Target, a bacterial RelE/StbE family addiction module toxin: MPLTDTIIYDSICVMEKKYSVVLTAKTKKMIRKMPVEIQDVFTLLVEDIKQNGAILKNWRNFSALGKNKYHCHLKYNWVACWIWEKGTFIVEIYYAGSRENAPY

Starting design, an 82-residue minibinder: QLSPESEARLRIILGDGGNGRPRYLIAEVYENGKLVRSESVSLENLKDASIDERIEAFSKAMAKVRAVLPNPKYYEVEFVRQ

Predicted structure:
């Protein structure tokens, strides 16, 4: 482990966020159909991904769905799904909605 | 529910959501099982807001919470009044 990498990262970690979250127009429409309280939980998920990335073991029922795909429960019957490629700093949430209609 | 010594909690208090009632985040710091610091951040009325506007409002609120909880070890979501 090069010590120079550690020093550089300490300086760069003064930056406010570590990841970007992408939502397409289609996904934004899905989100608007959820109850407002679930939309508020979803926005917390977005903030947590921006800060900590795609691996969110503290979220309920967090698990991998397949290669580069993940999900968690926002509430009992509501889920979110996202895609993230290791080594990148961009996470796309591609589904937020009912568990019954989830794409898995 | 756990309250480990020297732990920080983030609580999220959501209103009923029906009439744009304010929602807020509460950050609490416990030491030796006792609450020693608490901050609340009021969220804007977001009833008709786009998802982008909601995300922005939460991001601003979380920035204030991070001033109290820069590195939370424990993280709870509580829904108040349903």

The site is a largely helical face of the toxin. From the binder's helix, Ile51, Ile55 and Phe58 rest on a patch that includes target Ile31, Thr43 and Val46. Salt bridges surround it: binder Asp52 pairs with target Lys28, binder Arg23 and Arg54 with target Asp40, and binder Arg66 with target Glu47. All structures and binding changes here are computed predictions, not measurements.

## Mutant 1

L43Y/N45V ranks higher than the starting design and becomes the parent sequence. Neither position holds a steady target contact before or after, so any effect is probably indirect. Binder Phe58 trades its packing against target Asp40 for Glu47.

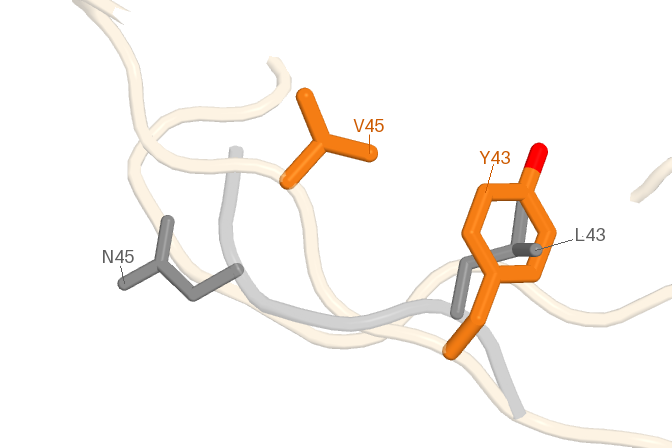
L43Y/N45V, with the old binder overlaid on the new pose, old side chains gray and new ones orange; target residues, blue in close-ups, are too distant to appear. Throughout, dashed lines are the polar contacts of just the one model drawn; the description keeps to bonds found in a majority of the models.

## Mutant 2

P22R/S59E/K73A raises predicted affinity and is carried forward. Binder Ser59 hydrogen-bonds to target Glu47, whereas Glu59 forms a salt bridge with target Lys50, which may outweigh repulsion from Glu47. The other mutated positions make no steady contact. The pose shifts, and binder Asp48 gains a backbone hydrogen bond to target Arg32.

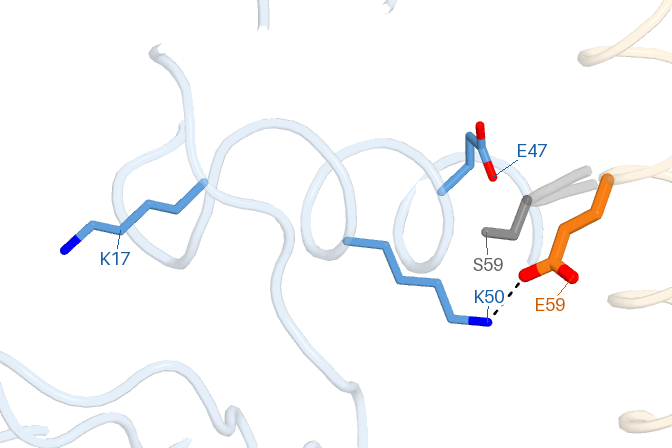
S59E with target Lys17, Glu47 and Lys50.

## Mutant 3

With R54S/R66S/N71Y, predicted affinity falls sharply. The short serines lose the arginines' salt bridges to target Asp40 and Glu47 and their hydrogen bonds to Gln39 and Gln51. Losing both sets together plausibly explains the drop, as binder position 71 stays off the interface.

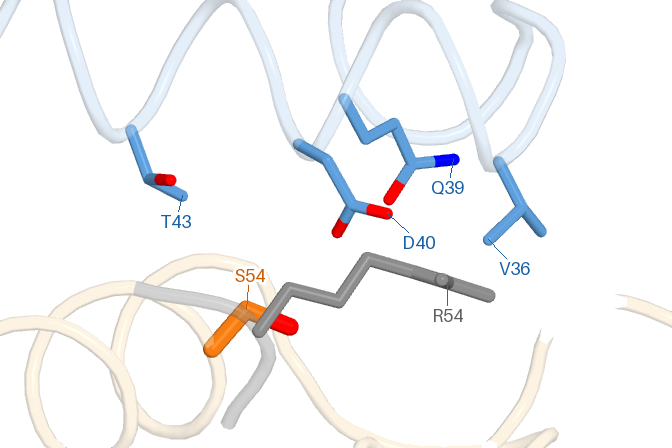
R54S with target Val36, Gln39, Asp40 and Thr43.

## Mutant 4

D48W/R54T/V65S ranks far lower than the parent sequence. No reliable pose emerges, so the new contacts are unknown. The mutations replace the binder residues that bond to target Arg32, Gln39 and Asp40, but their effects cannot be separated.

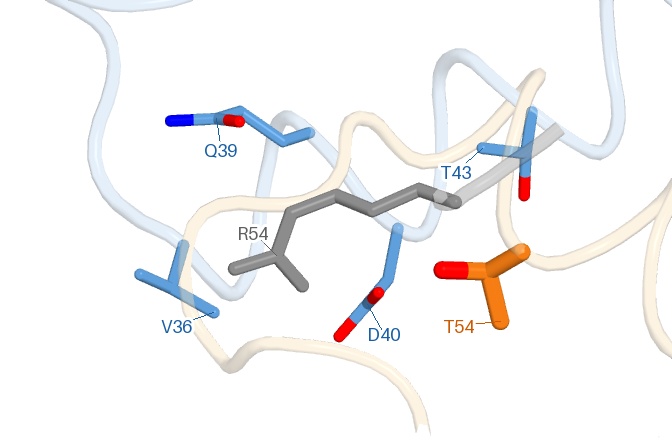
R54T overlaid on the earlier pose, near target Gln39 and Asp40.

## Mutant 5

D52S/F58Y lowers predicted affinity steeply. Binder Ser52 only grazes target Lys28, losing the aspartate's salt bridge. Tyr58 keeps the phenylalanine's packing against target Thr43, Leu44 and Glu47, so the lost charge pair is the likelier cause, though the added hydroxyl may contribute.

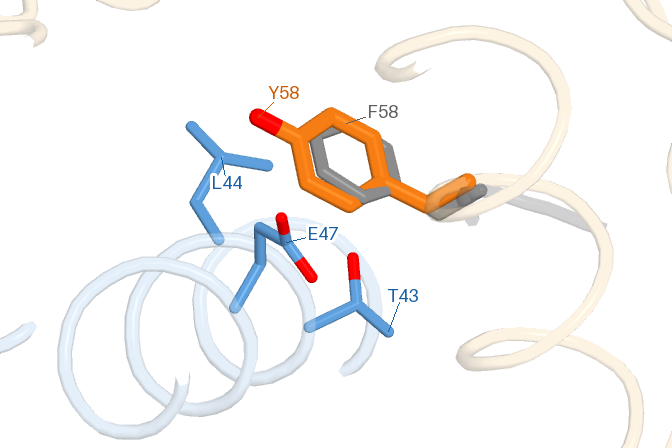
F58Y with target Thr43, Leu44 and Glu47.

## Mutant 6

A49Q/F58A ranks about level with the parent sequence, which is retained. Binder Ala58 keeps target Thr43 but loses Leu44 and Glu47, while position 49 remains marginal. In the shifted pose, binder Ile12 and Leu25 reach target Val41 and Leu44, perhaps compensating for the missing ring.

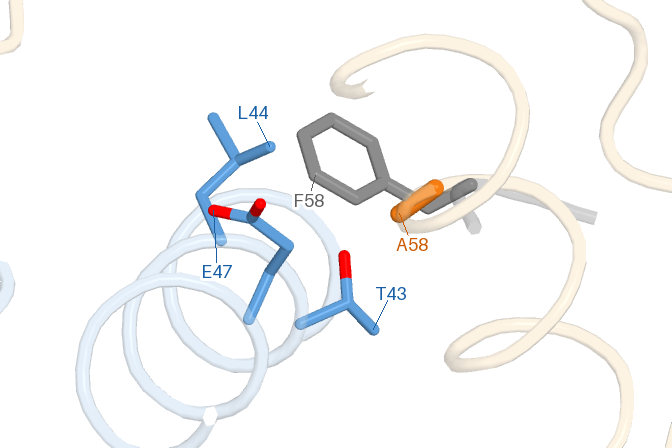
F58A with target Thr43, Leu44 and Glu47.

## Mutant 7

For A49Y/R54L, predicted affinity falls a long way. The binder cannot be placed with confidence. Leucine cannot reproduce binder Arg54's polar bonds, and a bulky Tyr49 might crowd target Arg32 and Gln39, but both explanations are tentative.

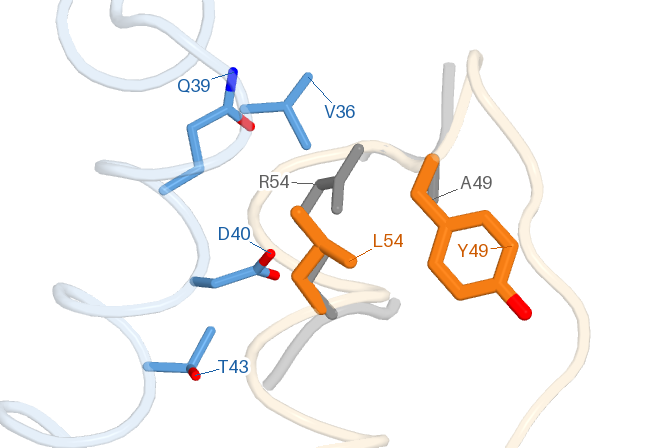
A49Y/R54L overlaid on the earlier pose, near target Gln39 and Asp40.

## Mutant 8

R23L/A67E/P70K ranks much lower. Binder Leu23 loses the arginine's packing and salt bridge with target Asp40, and positions 67 and 70 have no steady contact. Binder Arg21 takes over the pairing with Asp40 in a shifted pose, apparently without making up the loss.

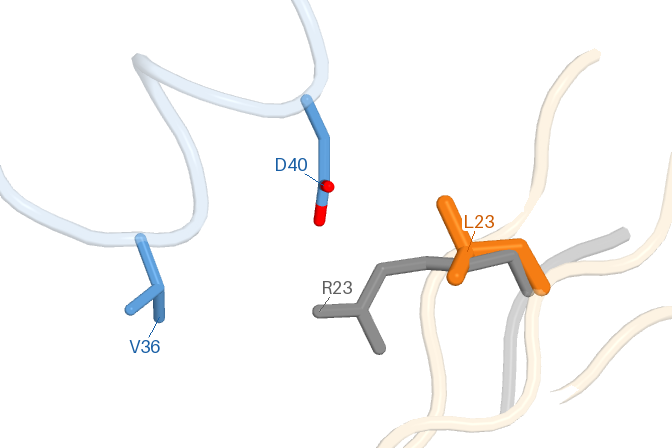
R23L with target Val36 and Asp40.

## Mutant 9

R22P/Y43E/P70S brings a large fall in predicted affinity. The pose shifts, but none of these binder positions engages the target before or after, so the contacts do not explain the result.

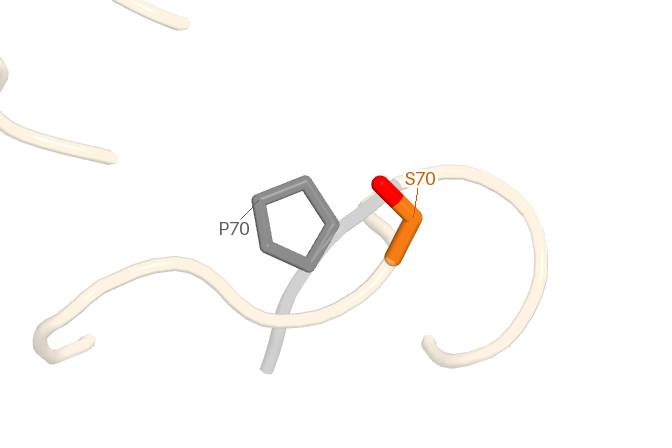
P70S, with the old binder overlaid on the new pose and no target residue in range.

## Mutant 10

D48I/F58K/E59Q ranks far below the parent sequence. The binder adopts a different pose, with Lys58 bonding to target Thr43 and Glu47, and Gln59 to the backbone of target Glu37. These bonds seem a poor exchange for the ring's packing and the links to target Arg32 and Lys50.

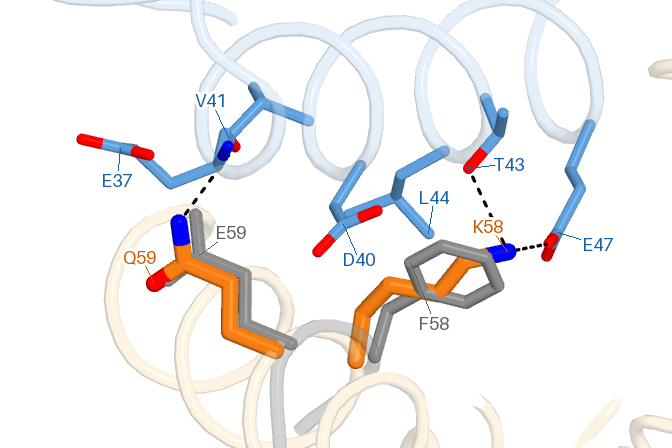
F58K/E59Q, with the old binder overlaid on the new pose, near target Glu37, Thr43 and Glu47.

## Mutant 11

With D48A/D52Q/M62K, predicted affinity again falls sharply. The pose is too uncertain to read. Neutral Gln52 cannot keep the salt bridge to target Lys28, which echoes mutant 5, although either accompanying mutation could also matter.

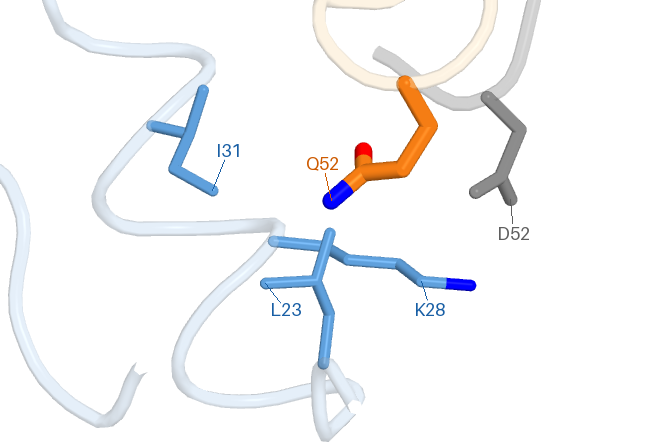
D52Q overlaid on the earlier pose, with target Leu23, Lys28 and Ile31.

## Mutant 12

R54V/F58L/F79V leaves predicted affinity essentially unchanged and is not kept. Binder Val54 gives up the arginine's polar bonds and rests against target Thr43, Leu58 retains target Thr43 and Leu44, and position 79 has no steady contact. Nonpolar packing may therefore stand in for Arg54 in some combinations.

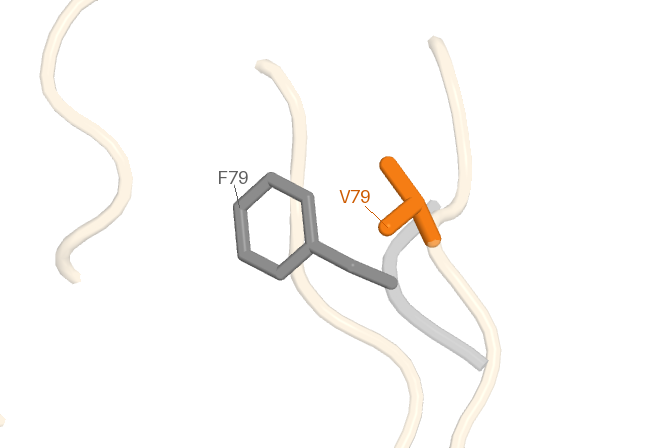
F79V, with the old binder overlaid on the new pose and no target residue in range.

## Mutant 13

L14V/R54M/Y75A ranks about the same, so the parent sequence stands. Binder Met54 lies along target Gln39 and Asp40, its long side chain perhaps offsetting the lost polar bonds. Binder Val14 largely withdraws from target Asp40, and Ala75 just brushes target Asn58.

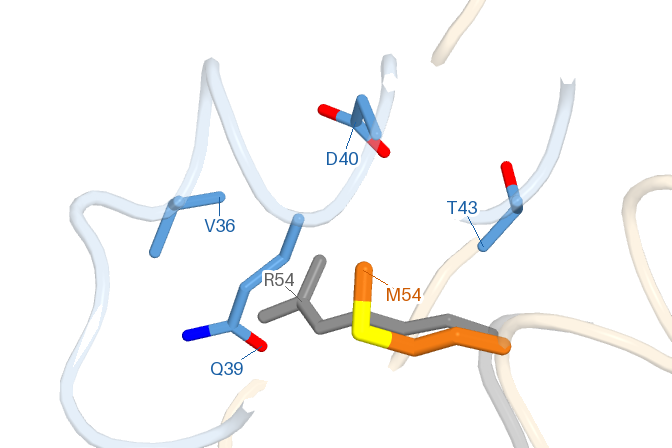
R54M with target Val36, Gln39, Asp40 and Thr43.

## Mutant 14

R22P/Y24R/N71D ranks lower. Neither the old nor the new residues touch the target steadily, leaving the cause unclear. Mutant 9 also restores binder Pro22, and proline's missing backbone NH may suit this strand poorly.

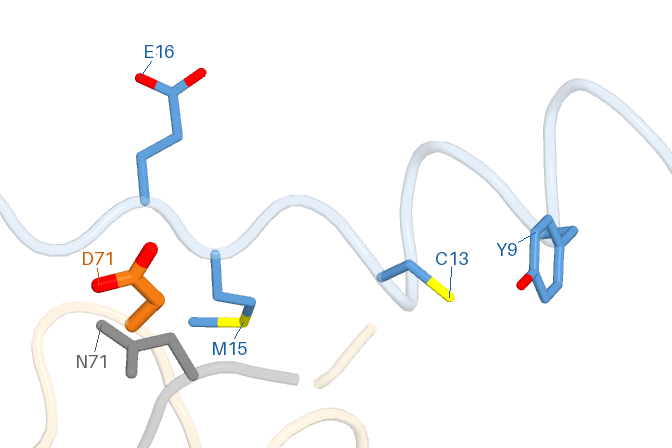
N71D with target Tyr9, Cys13, Met15 and Glu16.

## Mutant 15

With G15K/A67E/Y74N, predicted affinity rises, and this mutant becomes the parent sequence. These positions lack steady target contacts before and after, suggesting an indirect effect. As the pose shifts, binder Glu59 packs against target Glu47 and binder Val77 against target Gln51, while binder Arg66 loses its salt bridge.

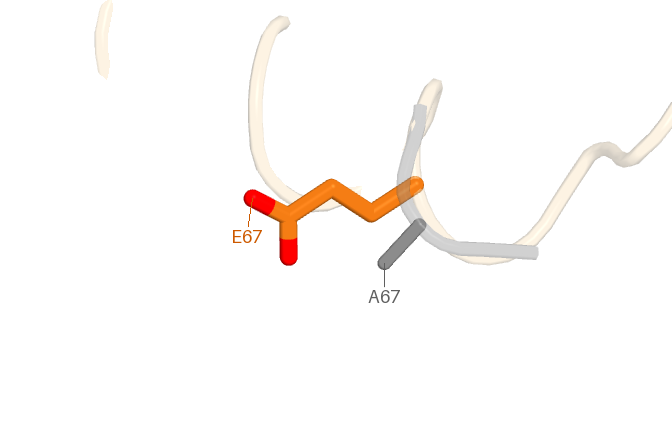
A67E, with the old binder overlaid on the new pose and no target residue in range.

## Mutant 16

L14V/R54M/R81K ranks lower than the new parent sequence. Binder Arg81 packs against target Val41 and Trp59 and hydrogen-bonds to the backbone of target Asn58; Lys81 only packs against Asp40 and Val41. Binder Val14 loses most of leucine's packing, and Met54 again swaps polar bonds for packing. Mutant 13 tolerates those two mutations, which points to R81K, although its parent sequence differs.

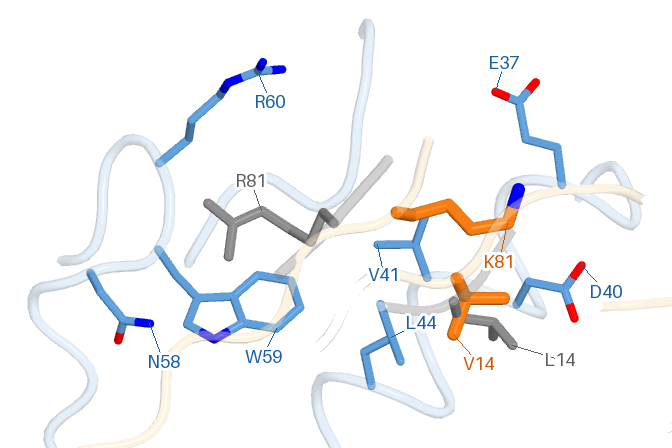
L14V/R81K with target Asp40, Val41, Leu44, Asn58 and Trp59.

## Best design and target preferences

Mutant 15 is the best overall and ranks far higher than the starting design: QLSPESEARLRIILKDGGNGRRRYLIAEVYENGKLVRSESVSYEVLKDASIDERIEAFEKAMAKVREVLPNPANYEVEFVRQ

It carries G15K/P22R/L43Y/N45V/S59E/A67E/K73A/Y74N, and its interface is predicted with confidence.

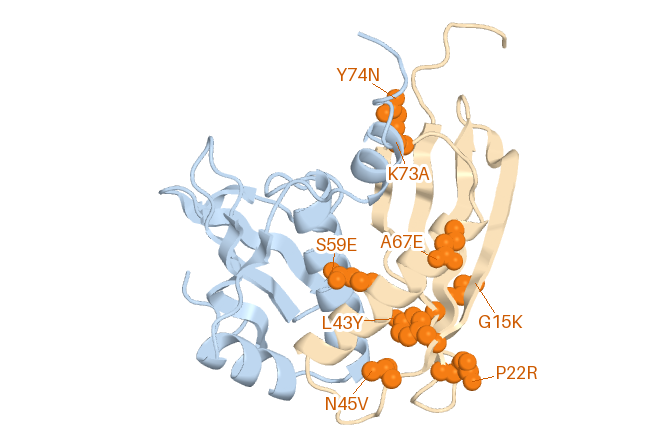
The final complex, with the target pale blue, the binder pale orange and side chains that differ from the start as orange spheres.

The predictions favor a nonpolar helix face ringed by complementary charges, although no mutation is tested alone. Binder Ile51, Ile55 and Phe58 cover target Ile31, Phe42, Thr43, Leu44 and Val46, supported by binder Leu14 and Phe79 on the strands. Around them, the favored residues are acidic at binder position 52 (facing target Lys28) and 59 (target Lys17 and Lys50), and arginine at 23 and 54 (target Asp40) and probably 81 (target Asn58 and Trp59).

Binder position 58 accepts smaller nonpolar residues, while mutants with lysine or tyrosine there rank far lower. Position 54 can accept valine or methionine without predicted gain, but mutants with serine, threonine or leucine fare badly. Residues outside the interface also appear to matter. The predictions argue against restoring proline at binder position 22 and, more strongly, against removing the charges of Arg23 and Asp52.